Client: An arginine on a target loop sits at the center of this site. The target is the bacterial UPF0235 protein KKG35_11820, and the binder is a nanobody, numbered sequentially along its chain.

Target: MPYLSAGGDNAVLLEIYVQPKSSKNRVCGIHNRMLKIAITAPPVDGKANSQITAFLAKLFRVPKSAVTLVSGLQGRTKKVSVSGINLEQARAVLSTIL

Starting nanobody: QVQLAESGGGLVQPGGSLRLSCSASGGTFSSLNFGWYRQAPGKQRELVASIVSVGKTYTNYADSVKGRFTISRDNVEKRVYLEMNNLKPEDTAVYYCNALYQSDEYWGQGTQVTVSS

Predicted starting complex, target first:
């Protein structure tokens, strides 16, 4: 999983590609070695970023505060930190979806 | 179609305890990952506790409830529990059971918990 790496003792890093203005929030698969995520929000005033963090928090079953954008605030390619989970758990969750 | 029903809410004094139960029907219980969420008046719905069974079982808690709340599941009875101890007025909310199968999400109707002195 080239898009998934350790972010510390109890955190992971995700590299994602974002597709805005979609009909629903979902994991779409792999795009250019990144996790492709569709979201419904338009790409304005951080609405997309807020939806991404909320979607990932729900997917990994962590509080919203555990999900932080590390880079890519204005682009479709983003790096996201998820704390409260380890690499083994993150792989297992994503494997049930992909 | 998964259907969820919460029970066990009520009125309790600060310092008291409650045990919430969530029954799940439809679908395959062992394939579901569960969370308890809560929503206080005027606030956004927030994750309180989660239980994820993917090879191993993993739990997660909001910082505000760590050490006081315990999530568990019973695969035989097809129930998810939230044991809430040392309850505080700020725990007052509607508590929702949530199930996730892959990206598909299911909600219960909620049960009211009121902590009042």

Consultant: That is the target's Arg61, which the nanobody surrounds with Asn33, Tyr37, Leu47, Ser50, Val52, Asn98 and Leu100. All structures and outcomes here are a structural model's predictions, plausible but unverified. Each round mutates the template, the best nanobody so far.

Client: What do Tyr101Trp and Gln102Asn, in CDR3, do to binding?

Consultant: They enhance predicted binding, and the pair enters the template. Gln102 only grazes the target's Leu59, Thr96 and Ile97, and neither new residue makes steady contact. Elsewhere, Asn33 gains a hydrogen bond to Arg61 and packs against the target's Thr96, while Val52 reaches its Ala92. The benefit may be indirect, and neither mutation can take sole credit.

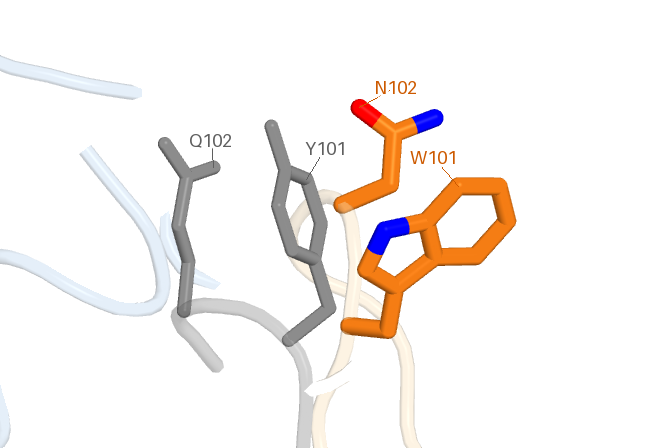
Tyr101Trp and Gln102Asn, with old side chains gray and new ones orange; target residues, blue in the close-ups, are too distant to appear here. Dashes in these pictures mark polar contacts in a single prediction; the text counts only contacts that most of the models share.

Client: Can Ser50Arg, in CDR2, out-bind the template?

Consultant: No, it is predicted to fall far short. Ser50 lies against Arg61, and with arginine there the model finds no reliable pose. A long, positive side chain probably crowds and repels the target's arginine.

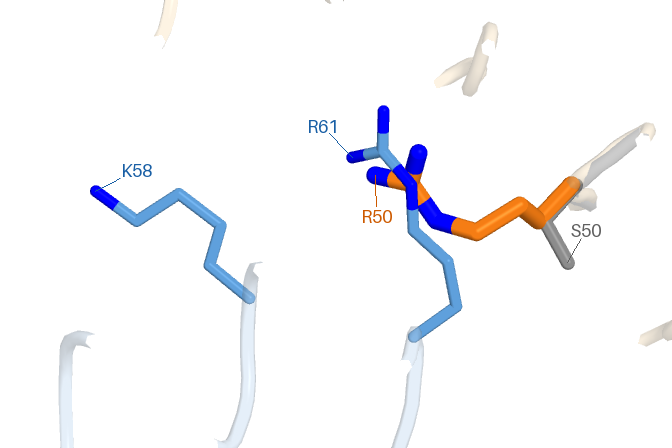
Ser50Arg with the target's Lys58 and Arg61.

Client: What's the effect of Thr28Asp with Asn33Ala, in CDR1?

Consultant: Negative, and strongly so in the prediction, which leaves the binder's placement uncertain. Thr28 has no steady contact, whereas Asn33 hydrogen-bonds to Arg61 through both backbone and side chain. Losing that amide is the likelier cause, though it isn't isolated.

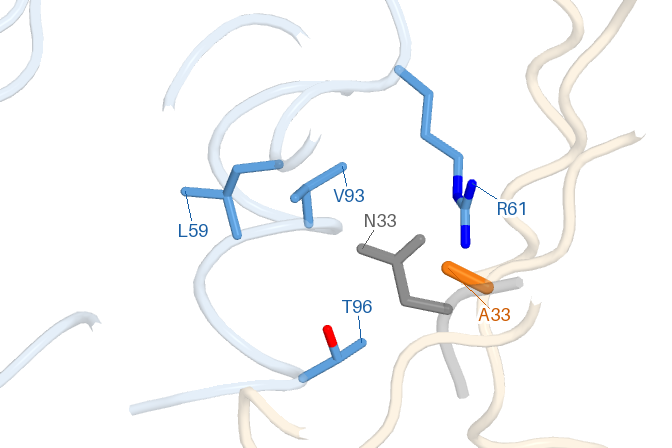
Asn33Ala with the target's Leu59, Arg61, Val93 and Thr96.

Client: How does a variant with Asn33His, Gly35Trp and Asn98Thr compare?

Consultant: It is expected to bind far more weakly, with no convincing pose. Asn33 and CDR3's Asn98 both hydrogen-bond to Arg61, which Gly35 just brushes. Replacing both amides while adding a large ring may dismantle the arginine's pocket.

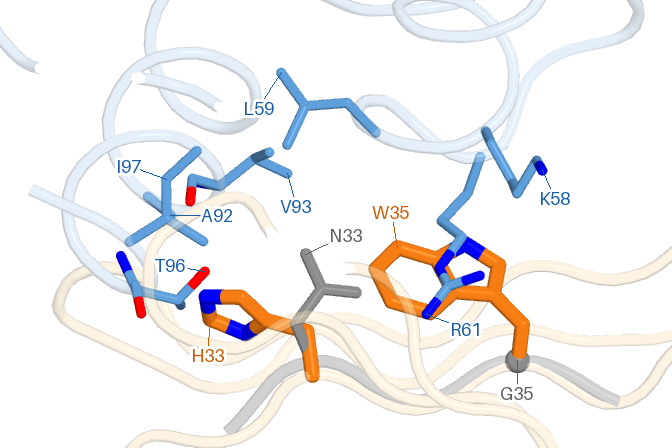
Asn33His and Gly35Trp near target residues including Leu59, Arg61 and Thr96.

Client: Assume Gly35Pro, Val52Arg and Tyr58Arg go in. Is binding predicted to drop?

Consultant: Yes, steeply, and no dependable complex emerges. In CDR2, Val52 rests on the target's helical Ala92 and Val93, and Tyr58 on its Glu88, Gln89 and Ala92. Arginines may suit that partly nonpolar surface poorly, and proline could distort the backbone beside Arg61.

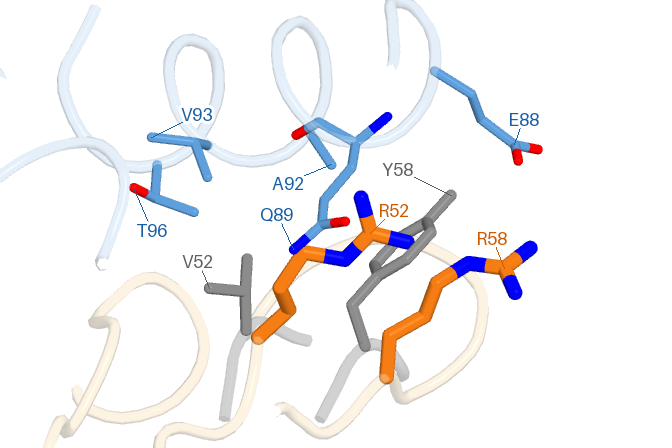
Val52Arg and Tyr58Arg with the target's Glu88, Gln89, Ala92, Val93 and Thr96.

Client: Explain what Val52Tyr, Leu100Lys and Asp104Ala do.

Consultant: They severely impair predicted binding, leaving the pose unresolved. Tyrosine may be too large for Val52's place on the helix. In CDR3, Leu100 packs against the target's Leu59 and Arg61, where lysine brings a like charge, and alanine cannot keep Asp104's salt bridges to the target's Lys24 and Arg26. Any of these could be responsible.

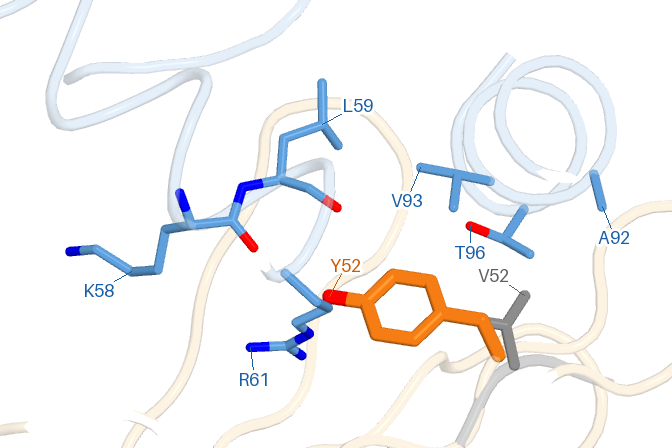
Val52Tyr near target residues including Ala92, Val93 and Thr96.

Client: Can Ser50Arg together with Asn98Arg beat the template?

Consultant: No, the computed result is far worse, with no trustworthy placement. Both original residues touch Arg61, so this would put two positive charges beside a third. Ser50Arg is already damaging alone, so the second mutation's share is unclear.

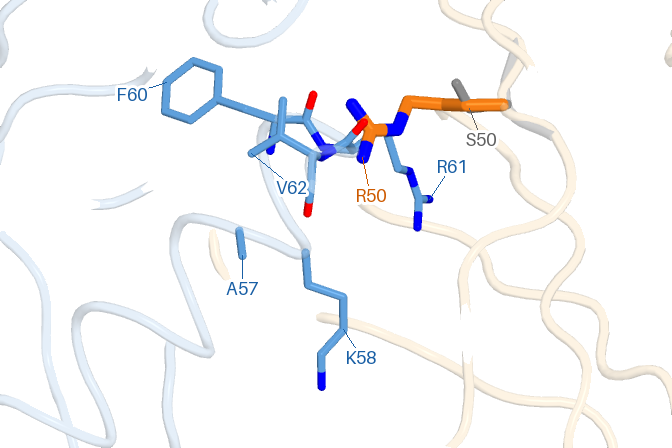
Ser50Arg near target residues including Lys58, Phe60 and Arg61.

Client: What's the verdict on Asn33Trp, Gly35Met and Val54Glu?

Consultant: Negative, by a wide predicted margin, and the model cannot settle on a pose. Tryptophan removes Asn33's amide, methionine adds bulk beside Arg61, and glutamate puts charge where CDR2's Val54 meets the target's Ala92. Crowding is plausible, but the causes can't be separated.

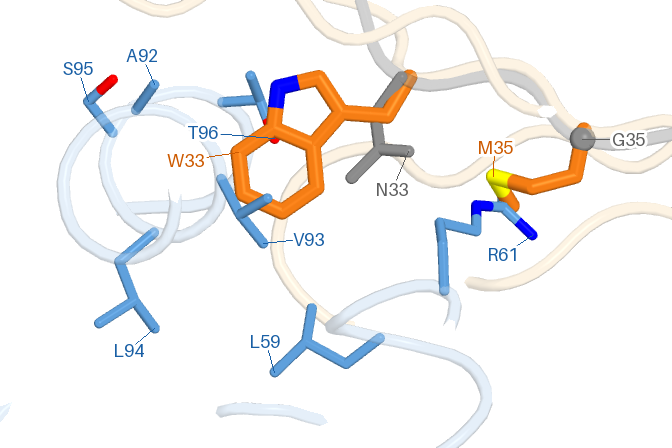
Asn33Trp and Gly35Met near target residues including Leu59, Arg61 and Thr96.

Client: Describe how Asn33Ile, Tyr58Phe and Leu100Arg bind relative to the template.

Consultant: Much more weakly, the model predicts, without a credible arrangement. Isoleucine's side chain cannot hydrogen-bond to Arg61, and arginine replaces Leu100's nonpolar packing with a positive charge nearby. Phenylalanine keeps the ring that lies on the target's helix, so it looks the mildest change.

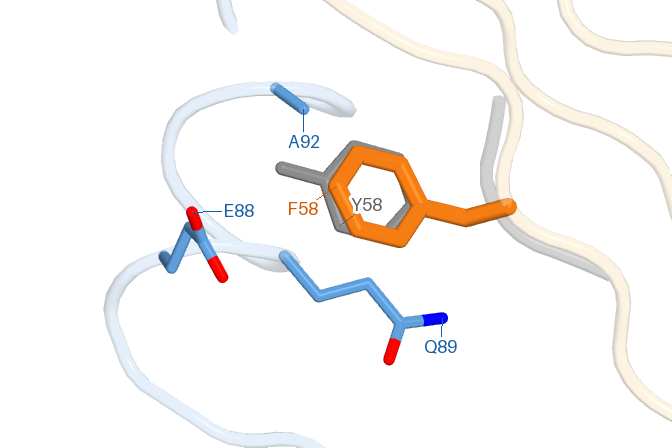
Tyr58Phe with the target's Glu88, Gln89 and Ala92.

Client: With Tyr58Ile and Asp104Leu, should binding drop?

Consultant: Yes, it is predicted to drop sharply, and the docking becomes uncertain. Isoleucine lacks Tyr58's flat face for the helix, and leucine lacks Asp104's charge for the target's Lys24 and Arg26. Either loss might explain it.

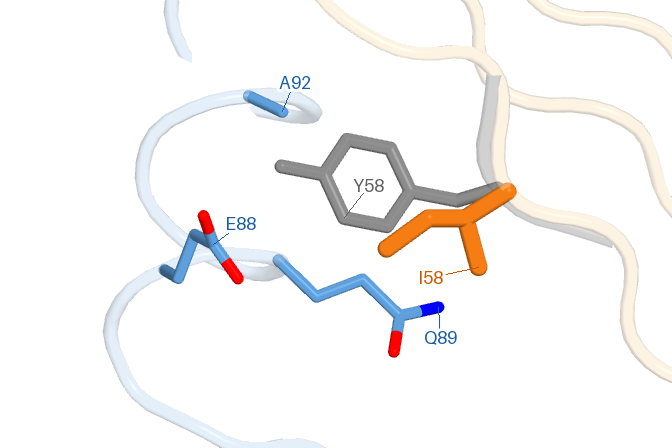
Tyr58Ile with the target's Glu88, Gln89 and Ala92.

Client: What does Asn98Arg do alone?

Consultant: It greatly impairs predicted binding, and no pose is well supported. Asn98 holds Arg61 through backbone and side-chain hydrogen bonds. This mutation is isolated, and it suggests that the pocket needs a compact acceptor here and cannot accommodate a long cation.

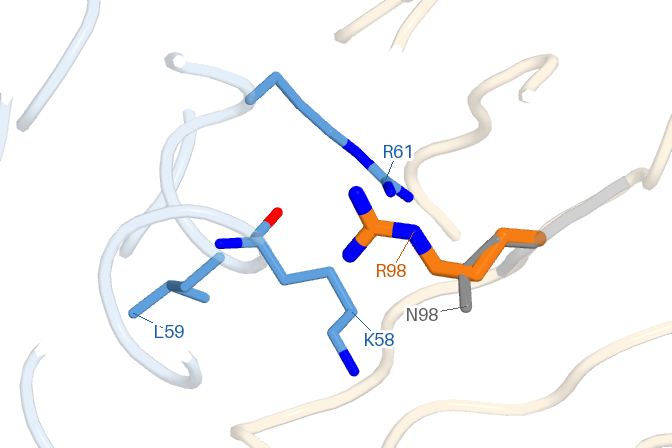
Asn98Arg with the target's Lys58, Leu59 and Arg61.

Client: Can Phe34Leu, in CDR1, outdo the template?

Consultant: Yes, by a large predicted margin, and it becomes the new template. Either residue only skims Arg61, so direct contact doesn't explain it. Val54 gains the target's Ser95, Asn60 hydrogen-bonds to its Gln89, and Ser103 packs against its Arg26. Meanwhile Asn33, Ser50 and Val52 lose packing on the target's Thr96, Arg61 and Val93, respectively. The smaller side chain may let the loops settle differently.

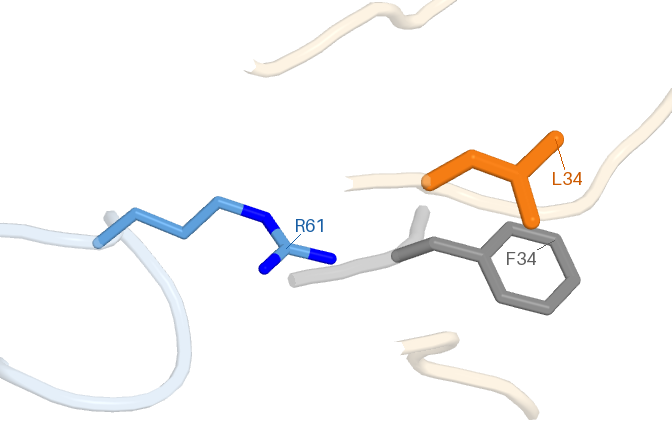
Phe34Leu with the target's Arg61.

Client: What's the effect of Leu32Tyr, Leu34Val and Ser103Asp?

Consultant: Positive, a clear predicted gain, and all three are carried forward. Position 32 still has no steady contact, and position 34 still skims Arg61. Ser103 packs against the target's Arg26 and Phe55 and bonds to its Val27 backbone; aspartate keeps the Arg26 packing and forms salt bridges with Lys24 and Arg26, while Asp104 lets go of Lys24. Trp101 gains a hydrogen bond to the target's Thr96 backbone, and Asn33 and Asn98 add contact with Arg61. An acid suits that basic patch, though the credit belongs to the set.

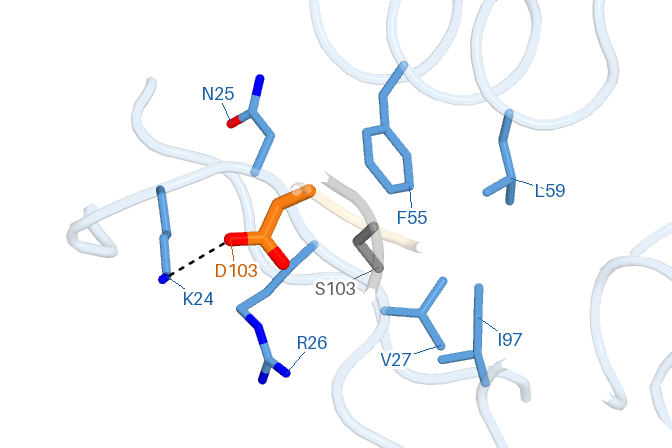
Ser103Asp near target residues including Lys24, Arg26, Val27 and Phe55.

Client: How does the variant with Val54Asp and Leu100Gln compare?

Consultant: Its predicted binding is far weaker, despite new hydrogen bonds. Asp54 stays on the target's Ala92 and bonds to Ser95, where valine simply packs. Gln100 keeps leucine's contacts with the target's Leu59 and Arg61 and swaps packing on Lys58 for a bond to its backbone. However, Lys56 loses its salt bridge to the target's Glu88, and Trp101 leaves Thr96. The new bonds may not repay the cost of burying polar groups.

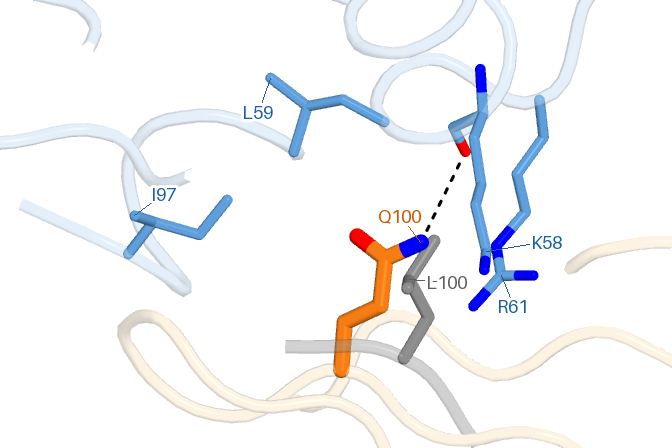
Leu100Gln with the target's Lys58, Leu59, Arg61 and Ile97.

Client: Suppose Ser50Glu, Val54His and Asp103Glu are introduced. Is binding expected to fall?

Consultant: Yes, a long way, with the pose in doubt. Glutamate at 50 complements Arg61's charge but may, like arginine, be too long. Histidine could disturb Val54's fit against the target's Ala92 and Ser95, and lengthening Asp103 could misalign its salt bridges. None is isolated.

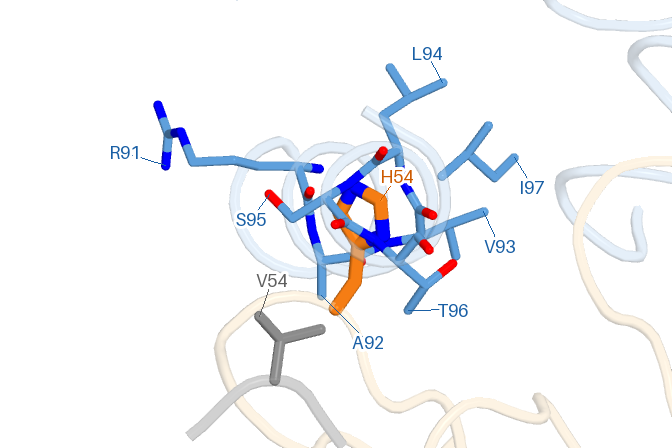
Val54His near target residues including Ala92, Ser95 and Thr96.

Client: And what does Tyr58Phe do by itself?

Consultant: It leaves predicted binding about unchanged, so the template keeps tyrosine. Both rings pack against the target's Glu88, Gln89 and Ala92, suggesting that the hydroxyl is dispensable.

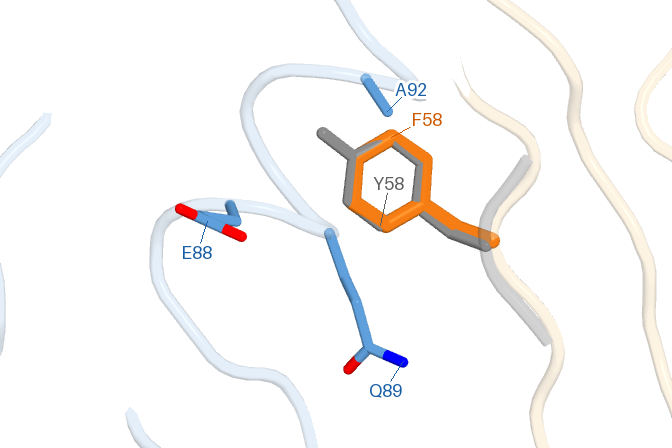
Tyr58Phe alone, with the target's Glu88, Gln89 and Ala92.

Client: Which design comes out best overall?

Consultant: The one carrying Leu32Tyr, Phe34Val, Tyr101Trp, Gln102Asn and Ser103Asp. It is predicted to bind far better than the start, with a confidently modelled interface.

Final nanobody: QVQLAESGGGLVQPGGSLRLSCSASGGTFSSYNVGWYRQAPGKQRELVASIVSVGKTYTNYADSVKGRFTISRDNVEKRVYLEMNNLKPEDTAVYYCNALWNDDEYWGQGTQVTVSS

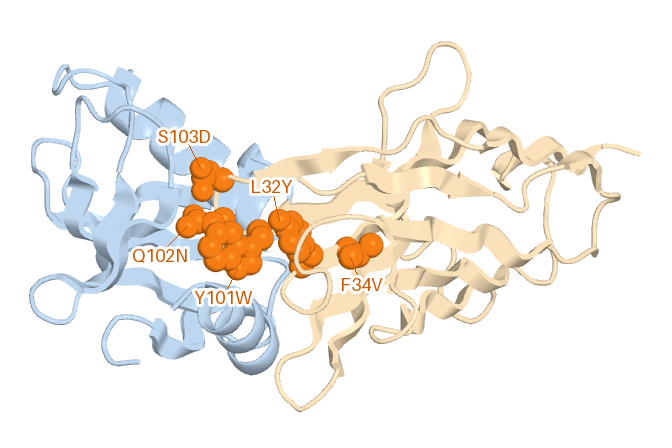
The final complex, target pale blue and binder pale orange, with side chains that differ from the start as orange spheres.

Client: So what does this target want from a binder?

Consultant: The predictions favor a snug pocket for Arg61, with hydrogen bonds from Asn33, Tyr37 and Asn98 and nonpolar walls from Leu47 and Leu100. Nearby, they favor small residues at 35 and 50 and an aliphatic one in place of phenylalanine at 34. Along the target's helix from Glu88 to Ile97, they favor compact Val54, an aromatic ring at 58, Lys56 opposite Glu88, and Trp101 against Thr96 and Ile97. Asn102 ends up bonded to the target's Val27 backbone, while the acids Asp103 and Glu105 meet its Lys24, Arg26 and Lys58.

The clearest thing to avoid is arginine at 50 or 98. On weaker evidence from combined mutations, the predictions also disfavor replacing Asn33, enlarging Val52, removing Asp104's charge, or making Val54 and Leu100 polar.